The target was the bacterial [ribosomal protein bS18]-alanine N-acetyltransferase.

Target sequence: MRQIRKIEIKDKSTVLSLEHKIFKDPWSETLIKEQLTNECSINLYYLKDNMVCGYALSHNYLDFMEIQRIGVLREFRGENIGTKLLEYIESLCCELGIKKISLEVRESNENAIKTYNNFGFKVDSVRKKYYKKCPEDAILMSKSLS

Starting minibinder sequence: QVNFNRLSISAKLEAITRQYKNEANALERIRAGAGSVDDDQVARDEERSGERRDRLAARYLEIKAEQ

All structures here were computed rather than measured, so every effect on binding is a prediction.

In the first trial, with R52V in the binder's second helix, predicted binding appeared greatly enhanced. The arginine had hydrogen-bonded to target Y61 and formed a salt bridge with target E66. Valine gave up both but still lay against Y61, while binder R48 settled closer against E66. A compact nonpolar group may have suited the tyrosine better than a second long cation near R48. This became the best design so far.

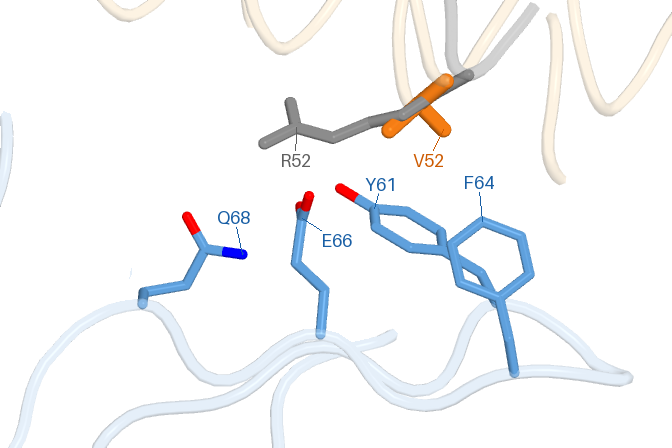
R52V near target Y61, F64, E66 and Q68, with the old side chain gray, the new one orange and target residues blue. In every panel, a dashed line is a polar contact in that particular model; the text counts only contacts that most of the models share.

Where R59F was made, farther along that helix, the binder's predicted affinity was preserved. A salt bridge to target D63 gave way to simple contact between the ring and the aspartate, suggesting that the charge pair contributed little. The mutation was not kept.

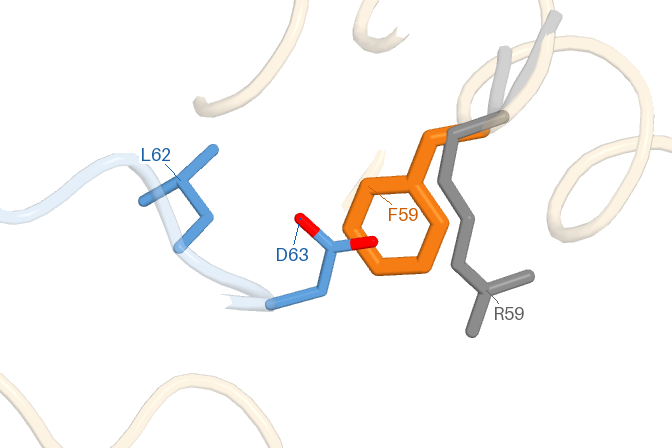
R59F beside target L62 and D63.

The variant with N5L, E47D and R59K had a lower computed affinity than the best design so far. Leucine, in the binder's N-terminal loop, touched target G97 and K99 but could not reproduce the asparagine's hydrogen bond to the G97 backbone. The shorter D47 lost a faint contact with target R127 and Y130, while K59 retained the salt bridge to target D63. Either loss could have mattered, and all three mutations were dropped.

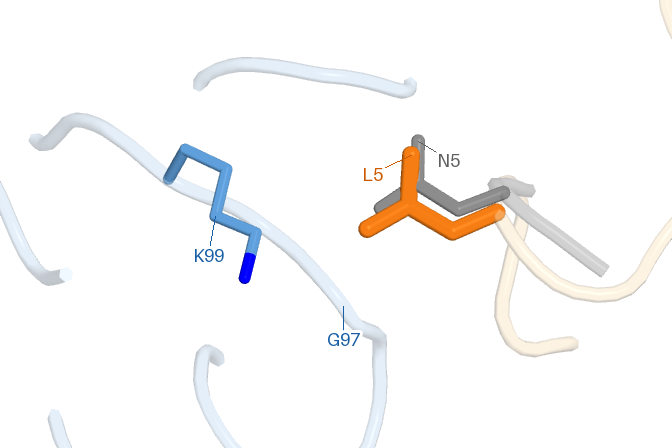
N5L beside target G97 and K99.

I16V, in the binder's first helix, was predicted to be a setback and was discarded. Both side chains rested against target L62, so the contacts alone did not explain it. With one carbon fewer, valine perhaps covered the leucine less fully or supported the binder's own core less well.

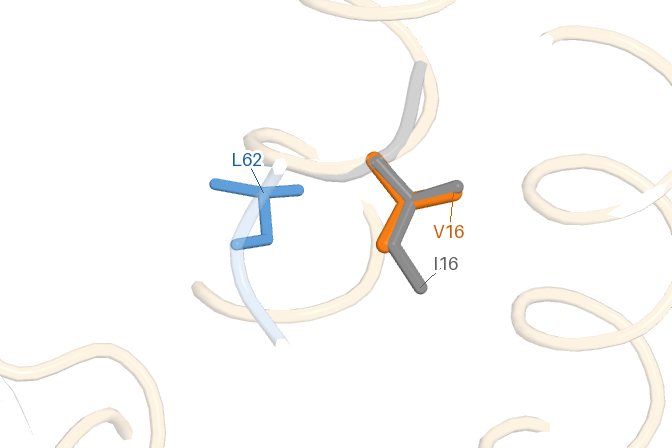
I16V beside target L62.

Per the model, V37I, V52T and R59L together probably left affinity unchanged. Binder residue 37, between the helices, lost its contact with target T30, and L59 touched target D63 without a salt bridge. Threonine, similar in shape to valine, still met target Y61, hinting that compactness mattered more at position 52 than strict hydrophobicity. None was retained.

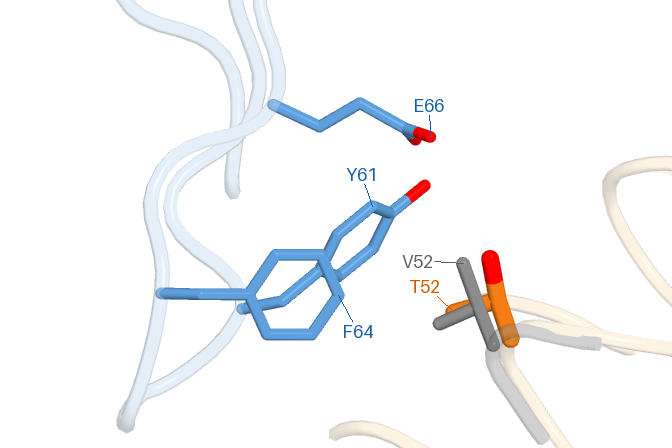
V52T near target Y61, F64 and E66.

In the presence of I30N, Q41W and E47D, predicted binding appeared sharply diminished, and the binder could not be placed reliably. Its I30 had lain against target L31 and E34, while its Q41 had hydrogen-bonded to the backbone of target P26 and S28 and touched W27 and L31. A polar residue at the first site or a bulky ring at the second could have spoiled this patch, and E47D may have contributed. The set was rejected.

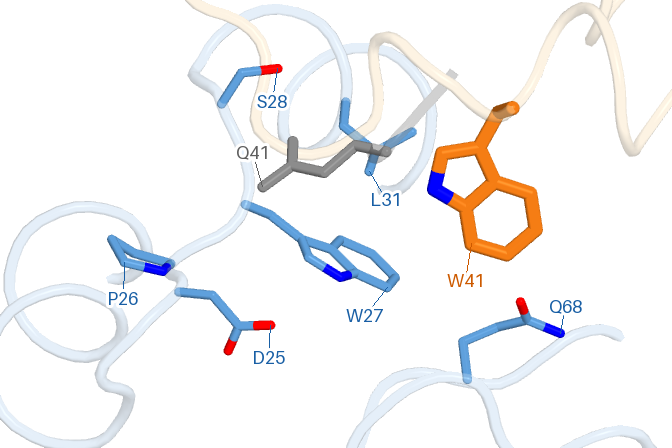
Q41W, overlaid on the earlier design's pose, near target D25, P26, W27, S28, L31 and Q68.

Where S36E, E47F and R59F were combined, modeled affinity climbed. The binder's S36 had made no lasting contact, whereas glutamate hydrogen-bonded to target S28 and T30 and to the backbone of E29 and T30. F47 lay against target R127 and Y130, which the old glutamate had only grazed; an aromatic ring can pair well with both guanidinium and tyrosine. Since R59F alone had been neutral, the gain probably involved one or both of the others. All three were carried forward.

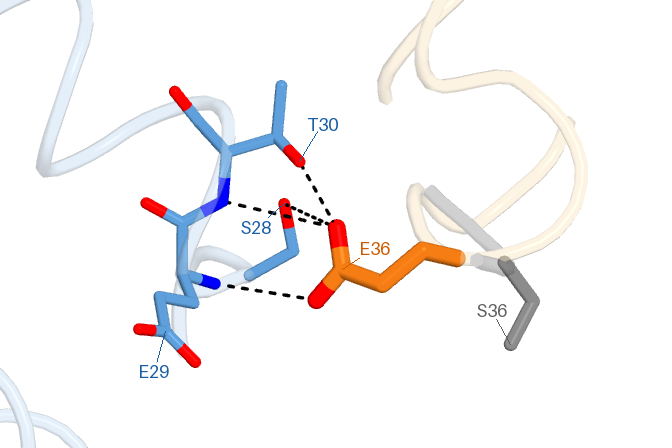
S36E beside target S28, E29 and T30.

With Q1R, R29S and R48E, computed affinity was far lower, and no dependable complex emerged. The binder's Q1 had hydrogen-bonded to target N60, its R29 had paired with target E34, and its R48 had bonded to target Y61 and E66. Reversing the charge opposite E66 was a plausible cause, though it was not tested alone. These mutations were abandoned.

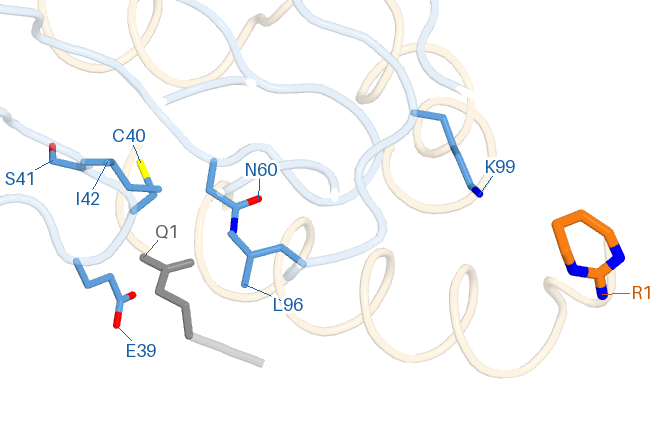
Q1R, overlaid on the earlier design's pose, near target E39, C40, S41, I42, N60, L96 and K99.

F4W, R18H and V52Y were likely a major setback, according to the prediction, and were not kept. Tryptophan still met target L62 and also reached D63, histidine reduced a salt bridge with target E39 to a hydrogen bond, and tyrosine stayed against target Y61. Elsewhere, binder N3 and E23 lost their hydrogen bonds to target E95 and Y61, and binder I30 left target L31. The larger rings may have pushed the binder out of its close fit.

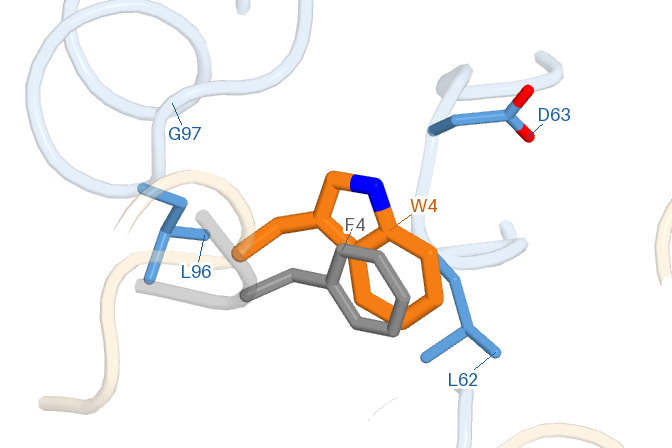
F4W near target L62, D63, L96 and G97.

Per the model, N3K, E51D and F59V probably lowered affinity greatly, leaving the binding mode unresolved. Binder N3 had hydrogen-bonded to the backbone of target E95 and touched L96, and binder E51 had formed a salt bridge with target R127. Both interactions plausibly depended on side-chain length. Position 59 had tolerated other residues, making F59V a less likely cause. The best design so far stood.

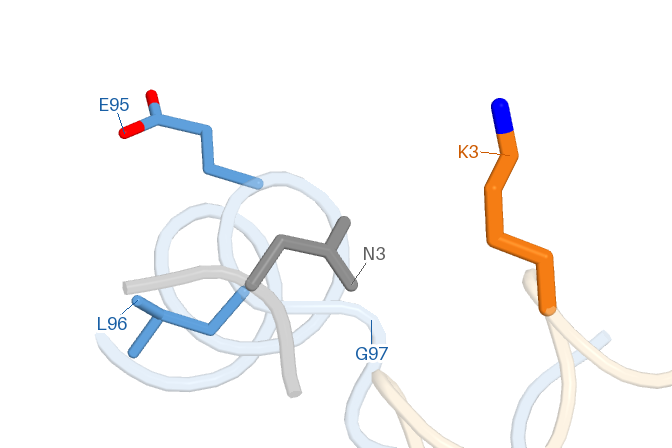
N3K, overlaid on the earlier design's pose, near target E95, L96 and G97.

In the presence of F4K, D40T and L56F, predicted binding appeared much weaker, again without a trustworthy placement. Binder F4 had covered target L62, a poor partner for a charged lysine. Binder D40 had hydrogen-bonded to the backbone of target K132 and K133, while binder L56 had only brushed target Y61 and L62. The effects could not be separated, and none of the mutations was kept.

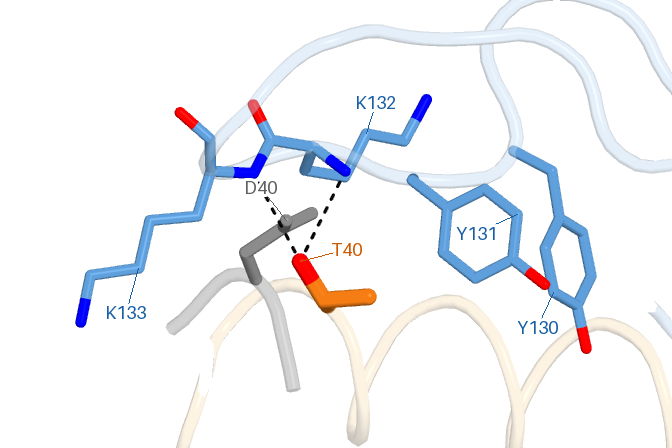
D40T near target Y130, Y131, K132 and K133.

Where D45Y was made in the second helix, predicted affinity held steady. The aspartate had not engaged the target, whereas tyrosine reached target L31. This added contact seemed insufficient by itself, and the mutation was set aside.

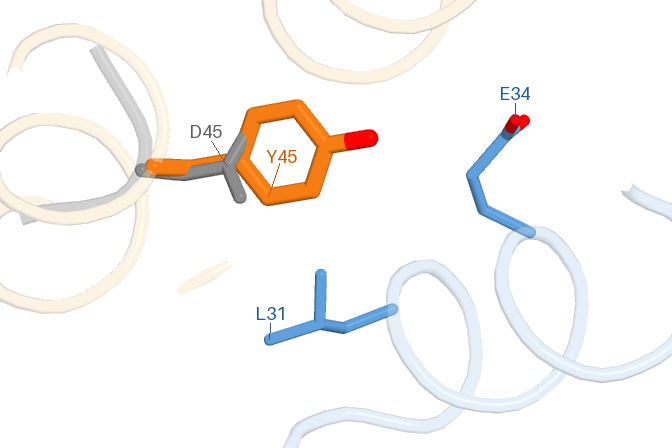
D45Y near target L31 and E34.

The variant with N3S, I16M and R29Y had a far lower computed affinity and no credible docked arrangement. It altered the binder's contacts with the target's E95 backbone, L62 and E34 all at once. Serine may have been too short, methionine too flexible, or tyrosine a poor substitute for a charge pair. The variant was discarded.

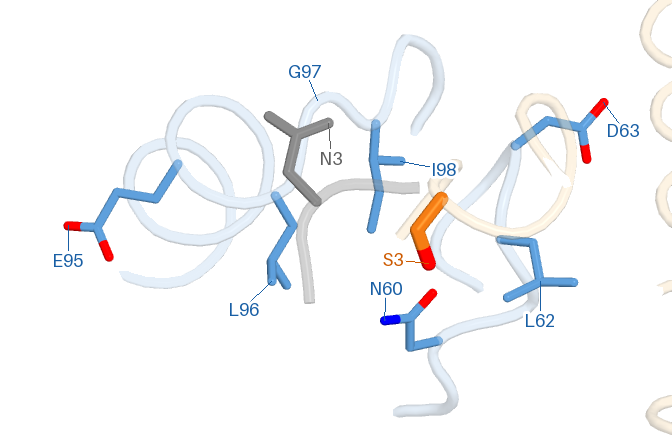
N3S, overlaid on the earlier design's pose, near target N60, L62, D63, E95, L96, G97 and I98.

Q19V, E28A and D45Y together were predicted to be an improvement. In the first helix, valine kept the glutamine's contacts with target Y61 and L62 and added C40, a largely nonpolar setting. Binder residue 28 stayed clear of the target, and Y45 again met target L31. Binder R48 gained a hydrogen bond to target Q68, although binder Q1 and E36 lost hydrogen bonds. Q19V offered the most direct explanation, but alanine's preference for helices or a joint effect with Y45 could also have helped. This became the best design so far.

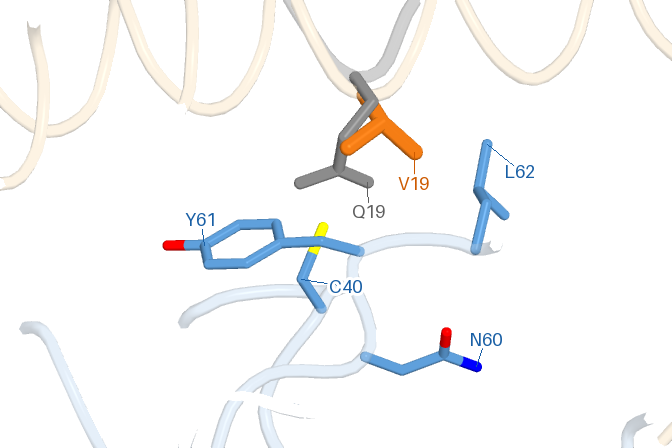
Q19V near target C40, N60, Y61 and L62.

Per the model, R18A, N22T and L56Y probably lowered affinity. Alanine removed the salt bridge to target E39, and threonine exchanged a hydrogen bond to target N38 and contact with E39 for contact with C40. Y56 gained hydrogen bonds to target D63 and the Y61 backbone, but binder I16 lost touch with target L62. The new bonds apparently did not repay the losses, and the set was dropped.

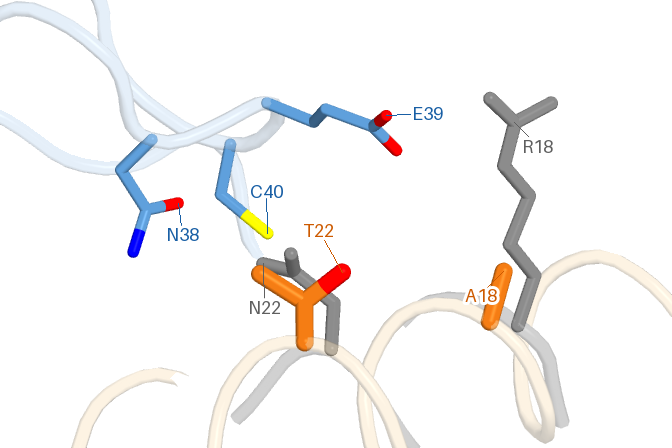
N22T and R18A near target N38, E39 and C40.

In the presence of E36D, predicted binding appeared unaffected. The shorter acid lost the hydrogen bond to target T30 and only skimmed S28 and T30, suggesting that this bond mattered little by then. Glutamate was retained.

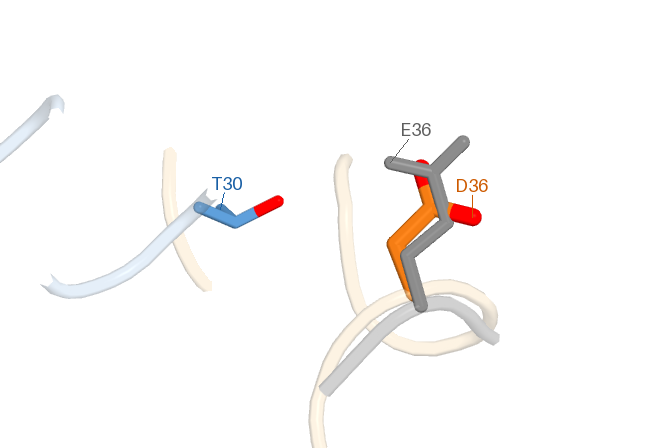
E36D beside target T30.

The best design overall carried Q19V, E28A, S36E, D45Y, E47F, R52V and R59F, and was predicted to bind far better than the starting design, with a confidently modeled interface.

Final sequence: QVNFNRLSISAKLEAITRVYKNEANALARIRAGAGEVDDDQVARYEFRSGEVRDRLAAFYLEIKAEQ

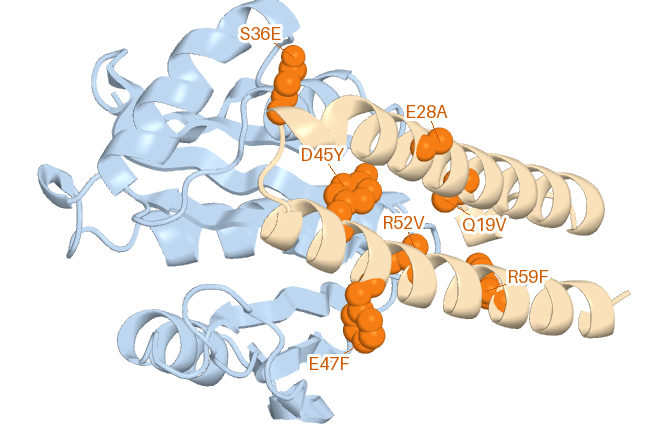
The final complex, with the target pale blue, the binder pale orange and side chains that differ from the start shown as orange spheres.

The predictions favored a closely fitted, mostly nonpolar cover for the target's Y61–F64 loop, supplied by binder F4, I16, V19 and V52. The clearest single-mutation evidence supported valine over arginine at position 52 and isoleucine over valine at position 16. The best design also set binder I30 against target L31 and an aromatic residue at binder position 47 against target R127 and Y130, though neither was tested alone.

Around these patches, the predictions favored keeping complementary charges: binder R18, R29 and R48 opposite target E39, E34 and E66, and binder E51 opposite target R127. They also favored hydrogen-bonding side chains at binder N3, N5, D40 and Q41, which read exposed target backbone, and at binder N22, facing target N38. Binder positions 36, 45 and 59 were more permissive.

Changes to avoid, judging mostly from combined mutations, included bulky rings at binder positions 41 and 52, charge at 4, a polar residue at 30, an acid at 48 and shortened acids at 47 and 51. Throughout, the predictions rewarded a side chain's fit more consistently than the mere addition of a contact.